# Reading a Nanobody Interface, One Mutant at a Time

The target is the peptidase propeptide and YPEB domain-containing protein from Thalassobaculum, possibly just one domain of it. The binder is a nanobody of 124 residues. Both the complexes and the verdicts on binding below were computed from models; nothing was measured.

Target sequence: MIRTTLLAASFAAVLATAAFASDLTLGTVLGTTPEAVSAALTEAGYTVQKHEREHGRIEVKATREGKRYEIKVDATSGAVTAIELDD

Starting nanobody: QVQLVESGGGLVQAGGSLRLSCAASRRLDSLYLVAWFRQAPGKEREFVAKIIISDGSTTYGDSVKGRFTISRDKGKNTVYLQMDSLKPEDTAVYYCAAFEVEYRRGGIKAYLYWGQGTQVTVSS

Computed backbone of the complex, before any changes:
């Protein structure tokens, strides 16, 4: 009862927050560490499953609106360099 | 391949102005966006400003809003950064970067090109 109401309110709050998220585009600056990038993506309405840093690049697998994405970020600038469906 | 050459850096007193130029080796219309970043010694490279080449829309970092203006001149294949009301905290090497887009099935990807950087030093 109370837990179900809290879950519904949480989903509504998450959806409302996602509705204010800006579109993710190439050149959006998210951050220069995997943790900063993941936090920025979470704030933009993504659910982050995995992140890692390799060869001057941060790669994140994340889901939004039922779709899985791979998002790549240049680690020097913190800017998004790829947004691709992961399937 | 895109080559970028920055110019216009130098020494200036606080409160002064400088204009940086980023000359591209290809038509600006072939690029998605051009951006300025800066890096002070011992710090991470920081976003300053970007401009979307097709429509001229701009975005600024919080520390420079109201003081810096990014613009483009497609005829000269050059992007500018007008820096006004300069502060000692603006001292850094300024880099321009260009994003060349490759549209892909299921996504969008950019090739990222960097210039060599130009030093800006703001004395108190």
């Amino acid at each position: 009862m109370i837990r179900t109401t809290l879950l519904a309110a949480s989903f509504a709050a998450v959806l409302a927050t996602a509705a204010f998220a800006s579109d993710l585009t190439l050149g959006t600056v998210l951050g220069t560490t995997p943790e900063a990038v993941s936090a920025a993506l979470t704030e933009a309405g993504y659910t982050v499953q995995k992140h890692e840093r390799e060869h001057g690049r941060i790669e994140v697998k994340a889901t939004r609106e039922g779709k899985r994405y791979e998002i790549k970020v240049d680690a020097t600038s913190g800017a998004v360099t790829a947004i691709e469906l992961d399937d | 391949q895109v080559q970028l050459v920055e110019s216009g850096g130098g020494l200036v007193q606080a409160g002064g102005s400088l204009r940086l130029s980023c000359a591209a080796s290809r038509r600006l219309d072939s690029l998605y966006l051009v951006a300025w970043f800066r890096q002070a010694p011992g710090k991470e490279r920081e976003f300053v400003a970007k401009i979307i080449i097709s429509d001229g829309s701009t975005t600024y970092g919080d520390s420079v809003k109201g003081r810096f203006t990014i613009s483009r001149d497609k005829g000269k294949n050059t992007v500018y950064l007008q820096m006004d009301s300069l502060k000692p905290e603006d001292t850094a090497v300024y880099y321009c970067a260009a994003f060349e887009v490759e549209y892909r099935r299921g996504g969008i990807k950019a090739y990222l090109y960097w210039g060599q950087g130009t030093q800006v030093t703001v004395s108190s």

Residues are numbered sequentially along each chain, not by an antibody scheme.

In the starting model, the nanobody's long CDR3 lay along the target strand running from Ala79 to Leu85. Binder residues 106, 108 and 110 paired backbone to backbone with target Leu85, Ile83 and Thr81. Around that, binder Phe99 covered Gly27 and Ala79, Arg104 formed a salt bridge with Glu84, and Lys109 lay against Ala82. CDR1 contributed Tyr32, against Leu26, and CDR2 contributed Lys50, hydrogen-bonded to the backbone of Gly27. Framework residues Phe37, Glu44, Arg45, Phe47 and Trp114 reached the neighboring loops. Each mutant below was built on the current lead, beginning with this design.

## 1. p.Ile108Val

If p.Ile108Val were made, binding of this binder to the target would probably be untouched. Ile108, in CDR3, touched target Leu26 and Ile83 and paired with Ile83 through its backbone. Val108 kept the pairing and the Leu26 contact but lost the side-chain contact with Ile83. Valine is slightly smaller yet still greasy, which may be why little changed. The starting design remained the current lead.

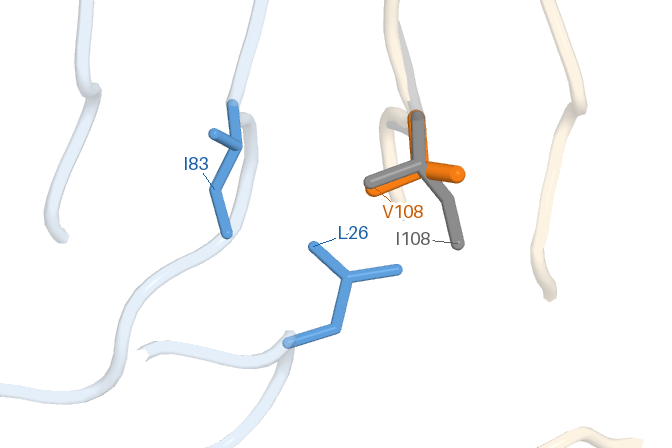
Close-up of p.Ile108Val with target residues Leu26 and Ile83; the old side chain is gray, the new one orange and the target's residues blue. Each close-up shows one of several predicted models, with close polar atoms joined by dashes; the text follows the consensus of the predictions, so the two can differ.

## 2. p.Tyr32Glu and p.Gly106Lys

If the binder is given p.Tyr32Glu and p.Gly106Lys, it will likely bind the target no differently. Tyr32 in CDR1 had rested on target Leu26, while Glu32 made no lasting contact. In CDR3, Lys106 kept Gly106's backbone pairing with Leu85. The contacts don't show what offset the loss at position 32. The lead stayed put.

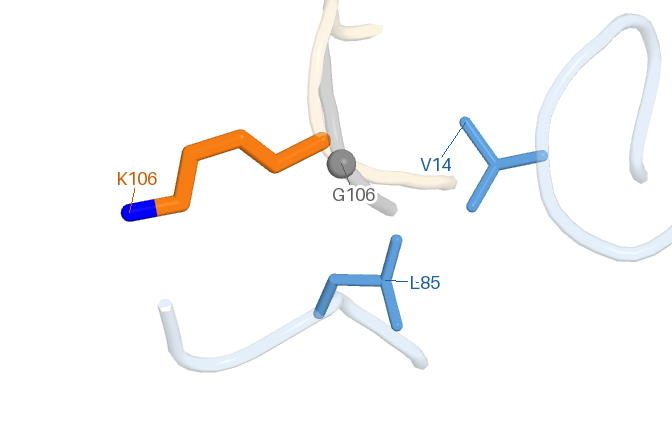
Close-up of p.Gly106Lys with target residues Val14 and Leu85, the old binder laid onto the new pose.

## 3. p.Gly106Asn

Probably, p.Gly106Asn leaves the binder binding the target more tightly. Glycine has no side chain to offer, so Gly106 held Leu85 through its backbone alone. Asn106 preserved that pairing and added a side-chain hydrogen bond to the backbone of Leu85. As the only mutation here, it can take the credit, and the extra polar contact is a plausible reason. This mutant became the current lead.

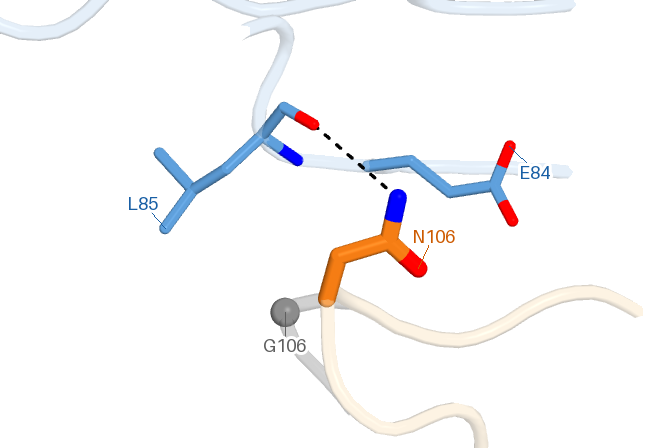
Close-up of p.Gly106Asn with target residues Glu84 and Leu85.

## 4. p.Val101Ala, p.Ile108Val and p.Lys109Asp

Once p.Val101Ala, p.Ile108Val and p.Lys109Asp are made together, the interaction with the target is predicted to be strengthened. All three sit in CDR3. Ala101 kept only a trace of Val101's contact with Leu26, and Val108 held on to both Leu26 and the backbone pairing with Ile83. At position 109, lysine's contact with Ala82 gave way to a salt bridge between Asp109 and target Arg57. That pairing of opposite charges may have helped, but the mutations were not separated. All three were carried forward in the new lead.

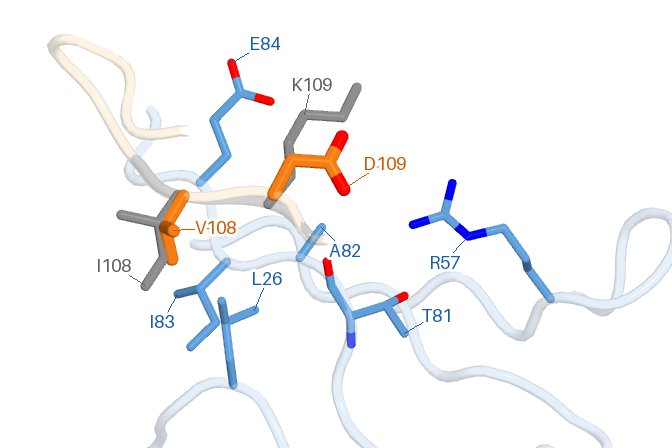
Close-up of p.Ile108Val and p.Lys109Asp with target residues Leu26, Arg57, Thr81, Ala82, Ile83 and Glu84.

## 5. p.Tyr32Pro and p.Val108Ile

Let's talk about p.Tyr32Pro with p.Val108Ile. The pair is predicted to hurt binding to the target badly. Pro32 lost Tyr32's contact with Leu26, whereas Ile108 reproduced everything Val108 had done. The binder also shifted in the model, and Lys50 lost its hydrogen bond to the backbone of Gly27. Proline's lack of an aromatic ring may have mattered, though the shift can't be pinned on either mutation. The lead was unchanged.

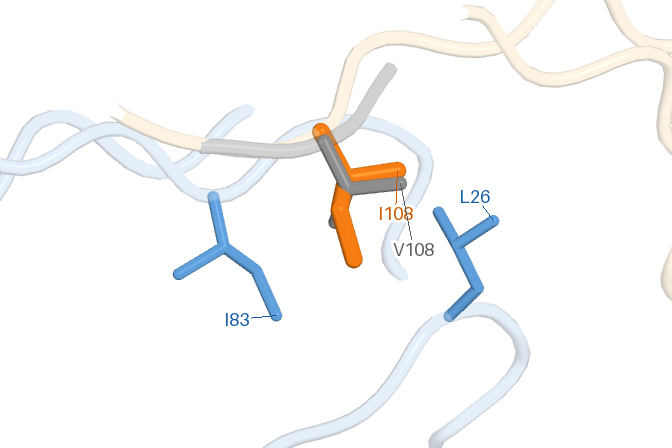
Close-up of p.Val108Ile with target residues Leu26 and Ile83.

## 6. p.Tyr32Ile, p.Leu33Phe and p.Gly107Leu

What happens to binding with p.Tyr32Ile, p.Leu33Phe and p.Gly107Leu is that it goes down, by a wide margin in the prediction. In the lead, Tyr32 covered Leu26, its CDR1 neighbor Leu33 grazed Leu26 and Gly27, and Gly107 in CDR3 skimmed Ile83 and Glu84. The model gave no reliable placement for the mutant, so its contacts can't be read. Added bulk at 33 and 107 may have crowded the interface. The lead stood.

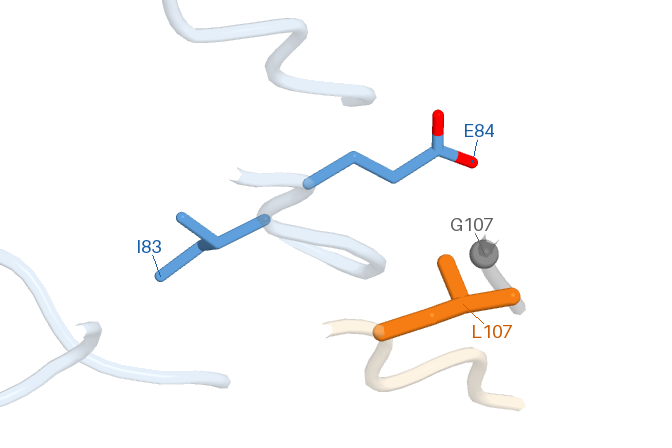
Close-up of p.Gly107Leu with target residues Ile83 and Glu84.

## 7. p.Phe99Thr and p.Asn106Trp

If p.Phe99Thr and p.Asn106Trp were made, binding of this binder to the target would probably be severely compromised. Phe99 had covered Gly27 and Ala79 from CDR3, and Asn106 had paired with Leu85 through its backbone. No dependable arrangement emerged for the replacements. Threonine is smaller than phenylalanine and not aromatic, so it may have left Gly27 and Ala79 poorly covered; tryptophan's share is unknown. Neither mutation was kept.

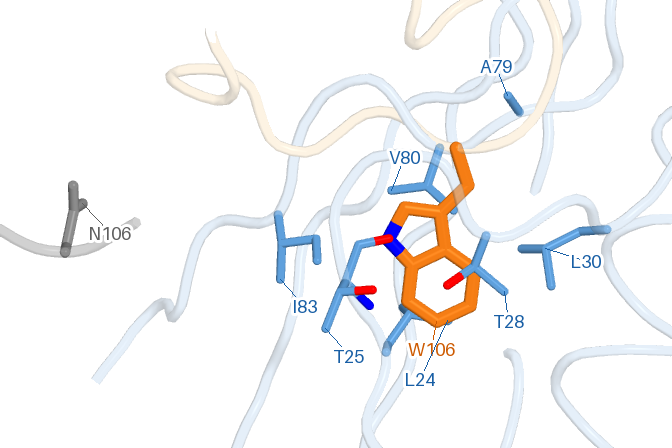
Close-up of p.Asn106Trp with target residues Leu24, Thr25, Thr28, Leu30, Ala79, Val80 and Ile83, the variant laid onto the earlier design's pose.

## 8. p.Phe99Gly, p.Gly107Ile and p.Asp109Val

If the binder is given p.Phe99Gly, p.Gly107Ile and p.Asp109Val, it will likely bind the target far worse. These CDR3 mutations removed the ring that covered Gly27 and Ala79, put a bulky side chain where glycine had skimmed Ile83 and Glu84, and took away the charge that paired with Arg57. Again the predicted position was too uncertain to interpret. Losing the aromatic ring is one likely contributor, but the three were never isolated. The lead held.

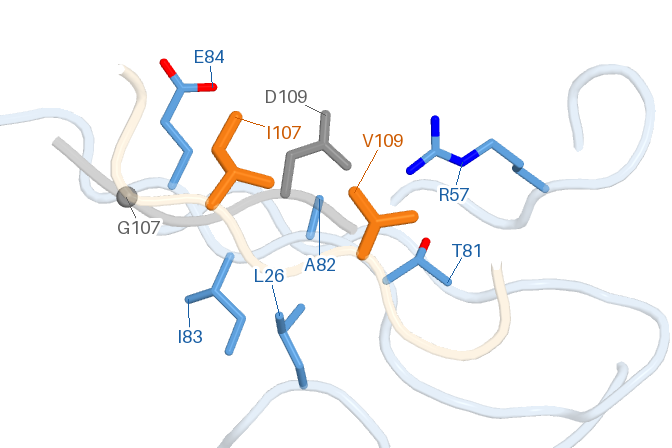
Close-up of p.Gly107Ile and p.Asp109Val with target residues Leu26, Arg57, Thr81, Ala82, Ile83 and Glu84, the variant laid onto the earlier design's pose.

## 9. p.Tyr32Trp, p.Asn106Thr and p.Val108Leu

Probably, p.Tyr32Trp, p.Asn106Thr and p.Val108Leu together leave the binder binding the target much less tightly. Yet the contacts looked healthy. Trp32 still covered Leu26 and added a hydrogen bond to its backbone, Thr106 kept the pairing with Leu85 and gained a hydrogen bond to Glu84, and Leu108 matched Val108. The contacts don't explain the drop. The lead was retained.

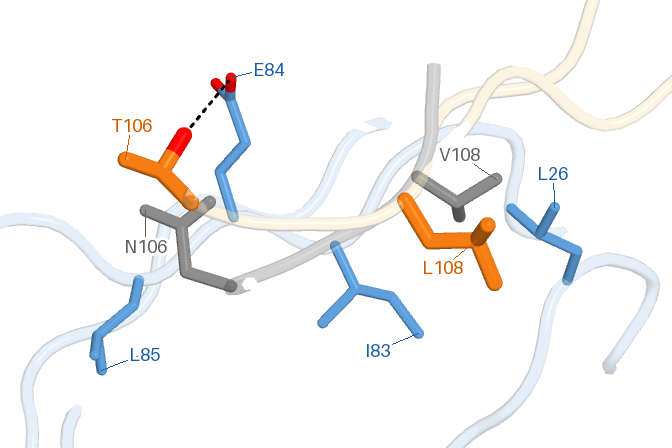
Close-up of p.Val108Leu and p.Asn106Thr with target residues Leu26, Ile83, Glu84 and Leu85.

## 10. p.Tyr32Phe, p.Leu33Gln and p.Leu112His

Once p.Tyr32Phe, p.Leu33Gln and p.Leu112His are made, the interaction with the target is predicted to be heavily undermined. Phe32 differs from Tyr32 only by a missing hydroxyl. Gln33 brought polarity to a spot beside Leu26 and Gly27, and His112 replaced a CDR3 leucine that had lain against Asp74. The model couldn't place this mutant with confidence. Swapping two greasy side chains for polar ones may have been costly. None of the three went forward.

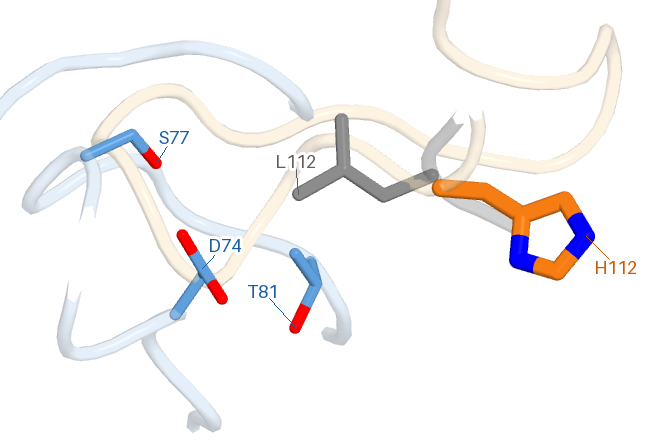
Close-up of p.Leu112His with target residues Asp74, Ser77 and Thr81, the variant laid onto the earlier design's pose.

## 11. p.Leu33Val and p.Ala101Lys

Let's talk about p.Leu33Val with p.Ala101Lys. Together they are predicted to hurt binding to the target greatly. Leu33 and Ala101 had both made only light contact with Leu26. Valine is a modest trim, but lysine places a long, charged side chain near a greasy residue, which may be the larger problem. The uncertain pose leaves that open. The lead remained.

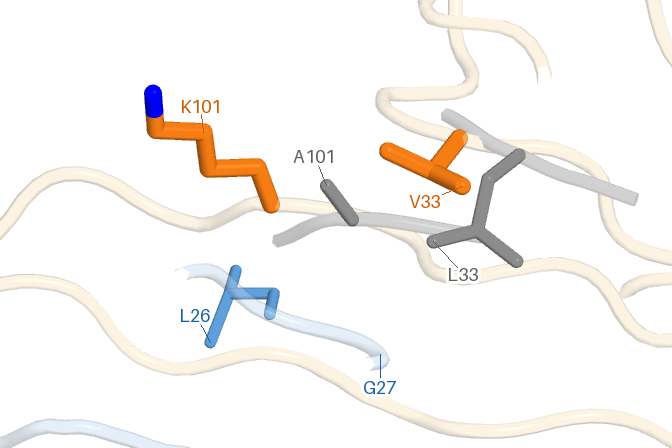
Close-up of p.Leu33Val and p.Ala101Lys with target residues Leu26 and Gly27.

## 12. p.Asp109Ile and p.Tyr111Asp

What happens to binding with p.Asp109Ile and p.Tyr111Asp is that it goes up, according to the prediction. Ile109 gave up the salt bridge with Arg57 and lay instead against Ala82 and Glu84. Position 111, also in CDR3, had no lasting target contact before or after. Arg104 regained its salt bridge with Glu84. Greasy contact at 109 may suit Ala82, though the two mutations weren't tested apart. Both entered the new lead.

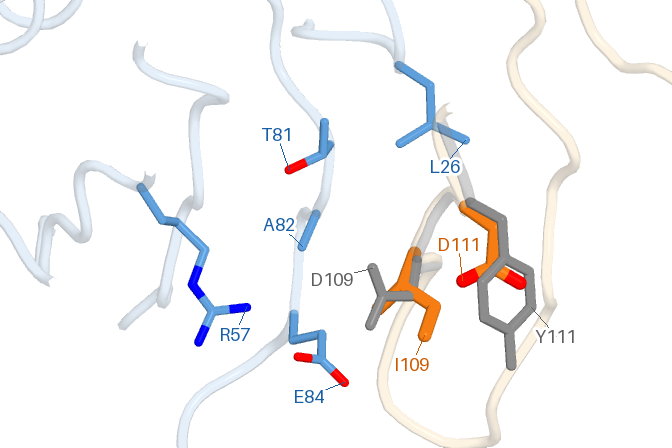
Close-up of p.Asp109Ile and p.Tyr111Asp with target residues Leu26, Arg57, Thr81, Ala82 and Glu84.

## 13. p.Leu33Phe

If p.Leu33Phe were made, binding of this binder to the target would probably be strongly compromised. This mutation stood alone, so the loss is its own. Phe33 touched Leu26 and Gly27 more fully than Leu33 had, and Glu44 gained contact with Thr32. More contact did not mean better predicted binding; perhaps the larger ring fits poorly in CDR1. The lead kept Leu33.

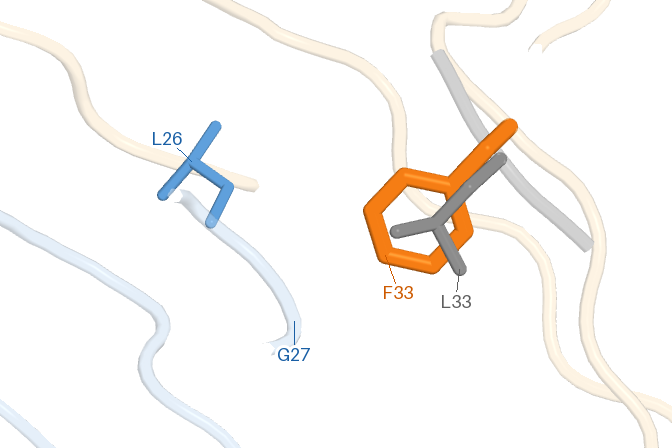
Close-up of p.Leu33Phe with target residues Leu26 and Gly27.

## 14. p.Gly107Asn, p.Val108Ile and p.Ile109Leu

If the binder is given p.Gly107Asn, p.Val108Ile and p.Ile109Leu, it will likely bind the target far worse. Asn107 gained contact with Glu84 and a side-chain hydrogen bond to the backbone of Leu85, and Asn106 now touched Leu85 as well. Ile108 behaved like Val108. Leu109, however, kept Ala82 but lost Glu84, and Arg104's salt bridge with Glu84 disappeared. That lost charge pairing may account for part of the fall. The lead didn't change.

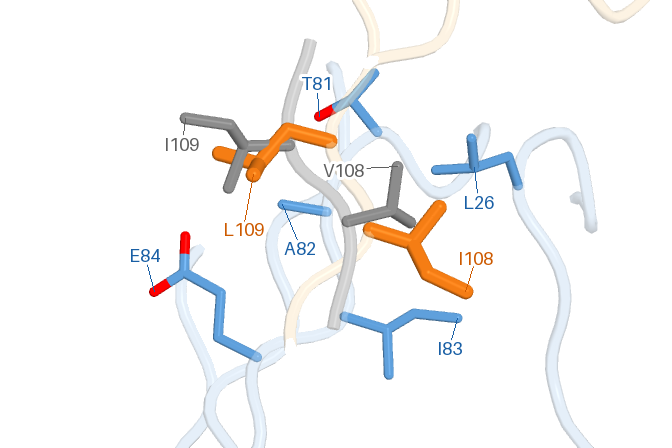
Close-up of p.Val108Ile and p.Ile109Leu with target residues Leu26, Thr81, Ala82, Ile83 and Glu84.

## 15. p.Lys50Asp, p.Asn106Ser and p.Gly107Arg

Probably, p.Lys50Asp, p.Asn106Ser and p.Gly107Arg leave the binder binding the target less tightly. Asp50 only brushed Gly27, without Lys50's hydrogen bond, and Ser106 kept the backbone pairing with Leu85 but not the side-chain bond. Arg107 lay against Glu84, while Arg104's salt bridge and Ile109's contacts vanished. Val108's new contact with Ile83 evidently didn't compensate. The broad loss of contacts fits the result, without singling out a mutation. The lead was kept.

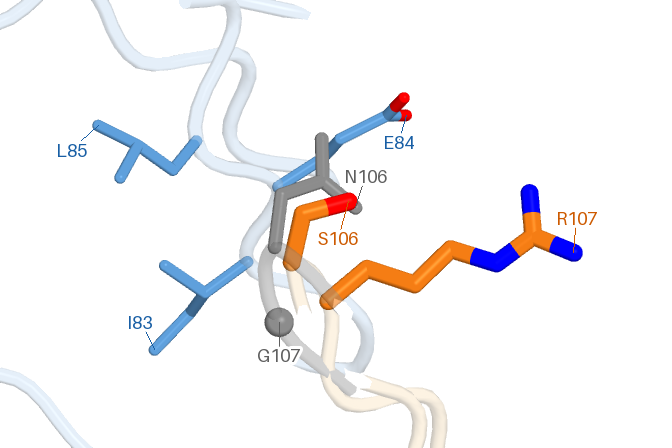
Close-up of p.Asn106Ser and p.Gly107Arg with target residues Ile83, Glu84 and Leu85.

## 16. p.Tyr32Ser, p.Arg104Tyr and p.Asn106Asp

Once p.Tyr32Ser, p.Arg104Tyr and p.Asn106Asp are made, the interaction with the target is predicted to be undermined. Ser32 scarcely reached Leu26, Tyr104 made no lasting contact, and Asp106 kept only its backbone pairing with Leu85. Leu33 and Leu112 picked up contacts with Leu26 and Thr81. Tyrosine lacks the positive charge that let Arg104 pair with Glu84, a likely part of the loss. The lead stood.

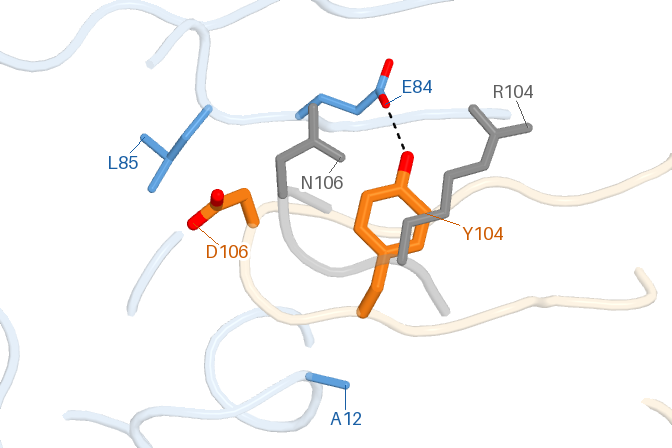
Close-up of p.Asn106Asp and p.Arg104Tyr with target residues Ala12, Glu84 and Leu85, the old binder laid onto the new pose.

## The design that came through

The best design was mutant 12, carrying p.Val101Ala, p.Gly106Asn, p.Ile108Val, p.Lys109Ile and p.Tyr111Asp relative to the start. It is predicted to bind far better than the starting nanobody.

Final nanobody: QVQLVESGGGLVQAGGSLRLSCAASRRLDSLYLVAWFRQAPGKEREFVAKIIISDGSTTYGDSVKGRFTISRDKGKNTVYLQMDSLKPEDTAVYYCAAFEAEYRRNGVIADLYWGQGTQVTVSS

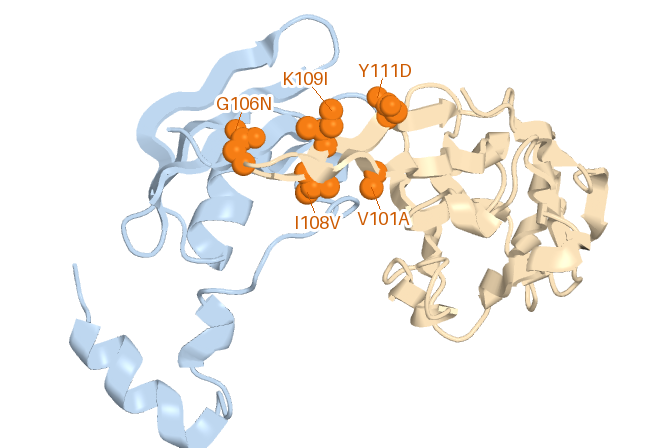
The whole final complex, with the target pale blue, the binder pale orange and the side chains that differ from the start shown as orange spheres.

## What this target wants from a binder

The predictions favor a CDR3 that pairs with the target strand at Thr81, Ile83 and Leu85. At position 106, asparagine has the clearest support, since it improved the prediction alone; serine, threonine, aspartate and tryptophan appeared only in losing combinations. At 108, valine and isoleucine look interchangeable. At 109, isoleucine came through best, but always alongside other changes.

Keeping an aromatic ring at 99 over Gly27 and Ala79 seems wise, as does a positive charge at 104 facing Glu84, though neither was tested alone. Glycine at 107 is the cautious choice, because every replacement came in a losing group. Leucine at 33 should stay: phenylalanine alone was predicted to be very harmful. Tyrosine at 32 suits Leu26, but glutamate was tolerated in one pairing, so its importance is uncertain. Lysine at 50 and leucine at 112 are also safer left alone.

Above all, avoid judging a mutation by contact count: several losing mutants gained contacts.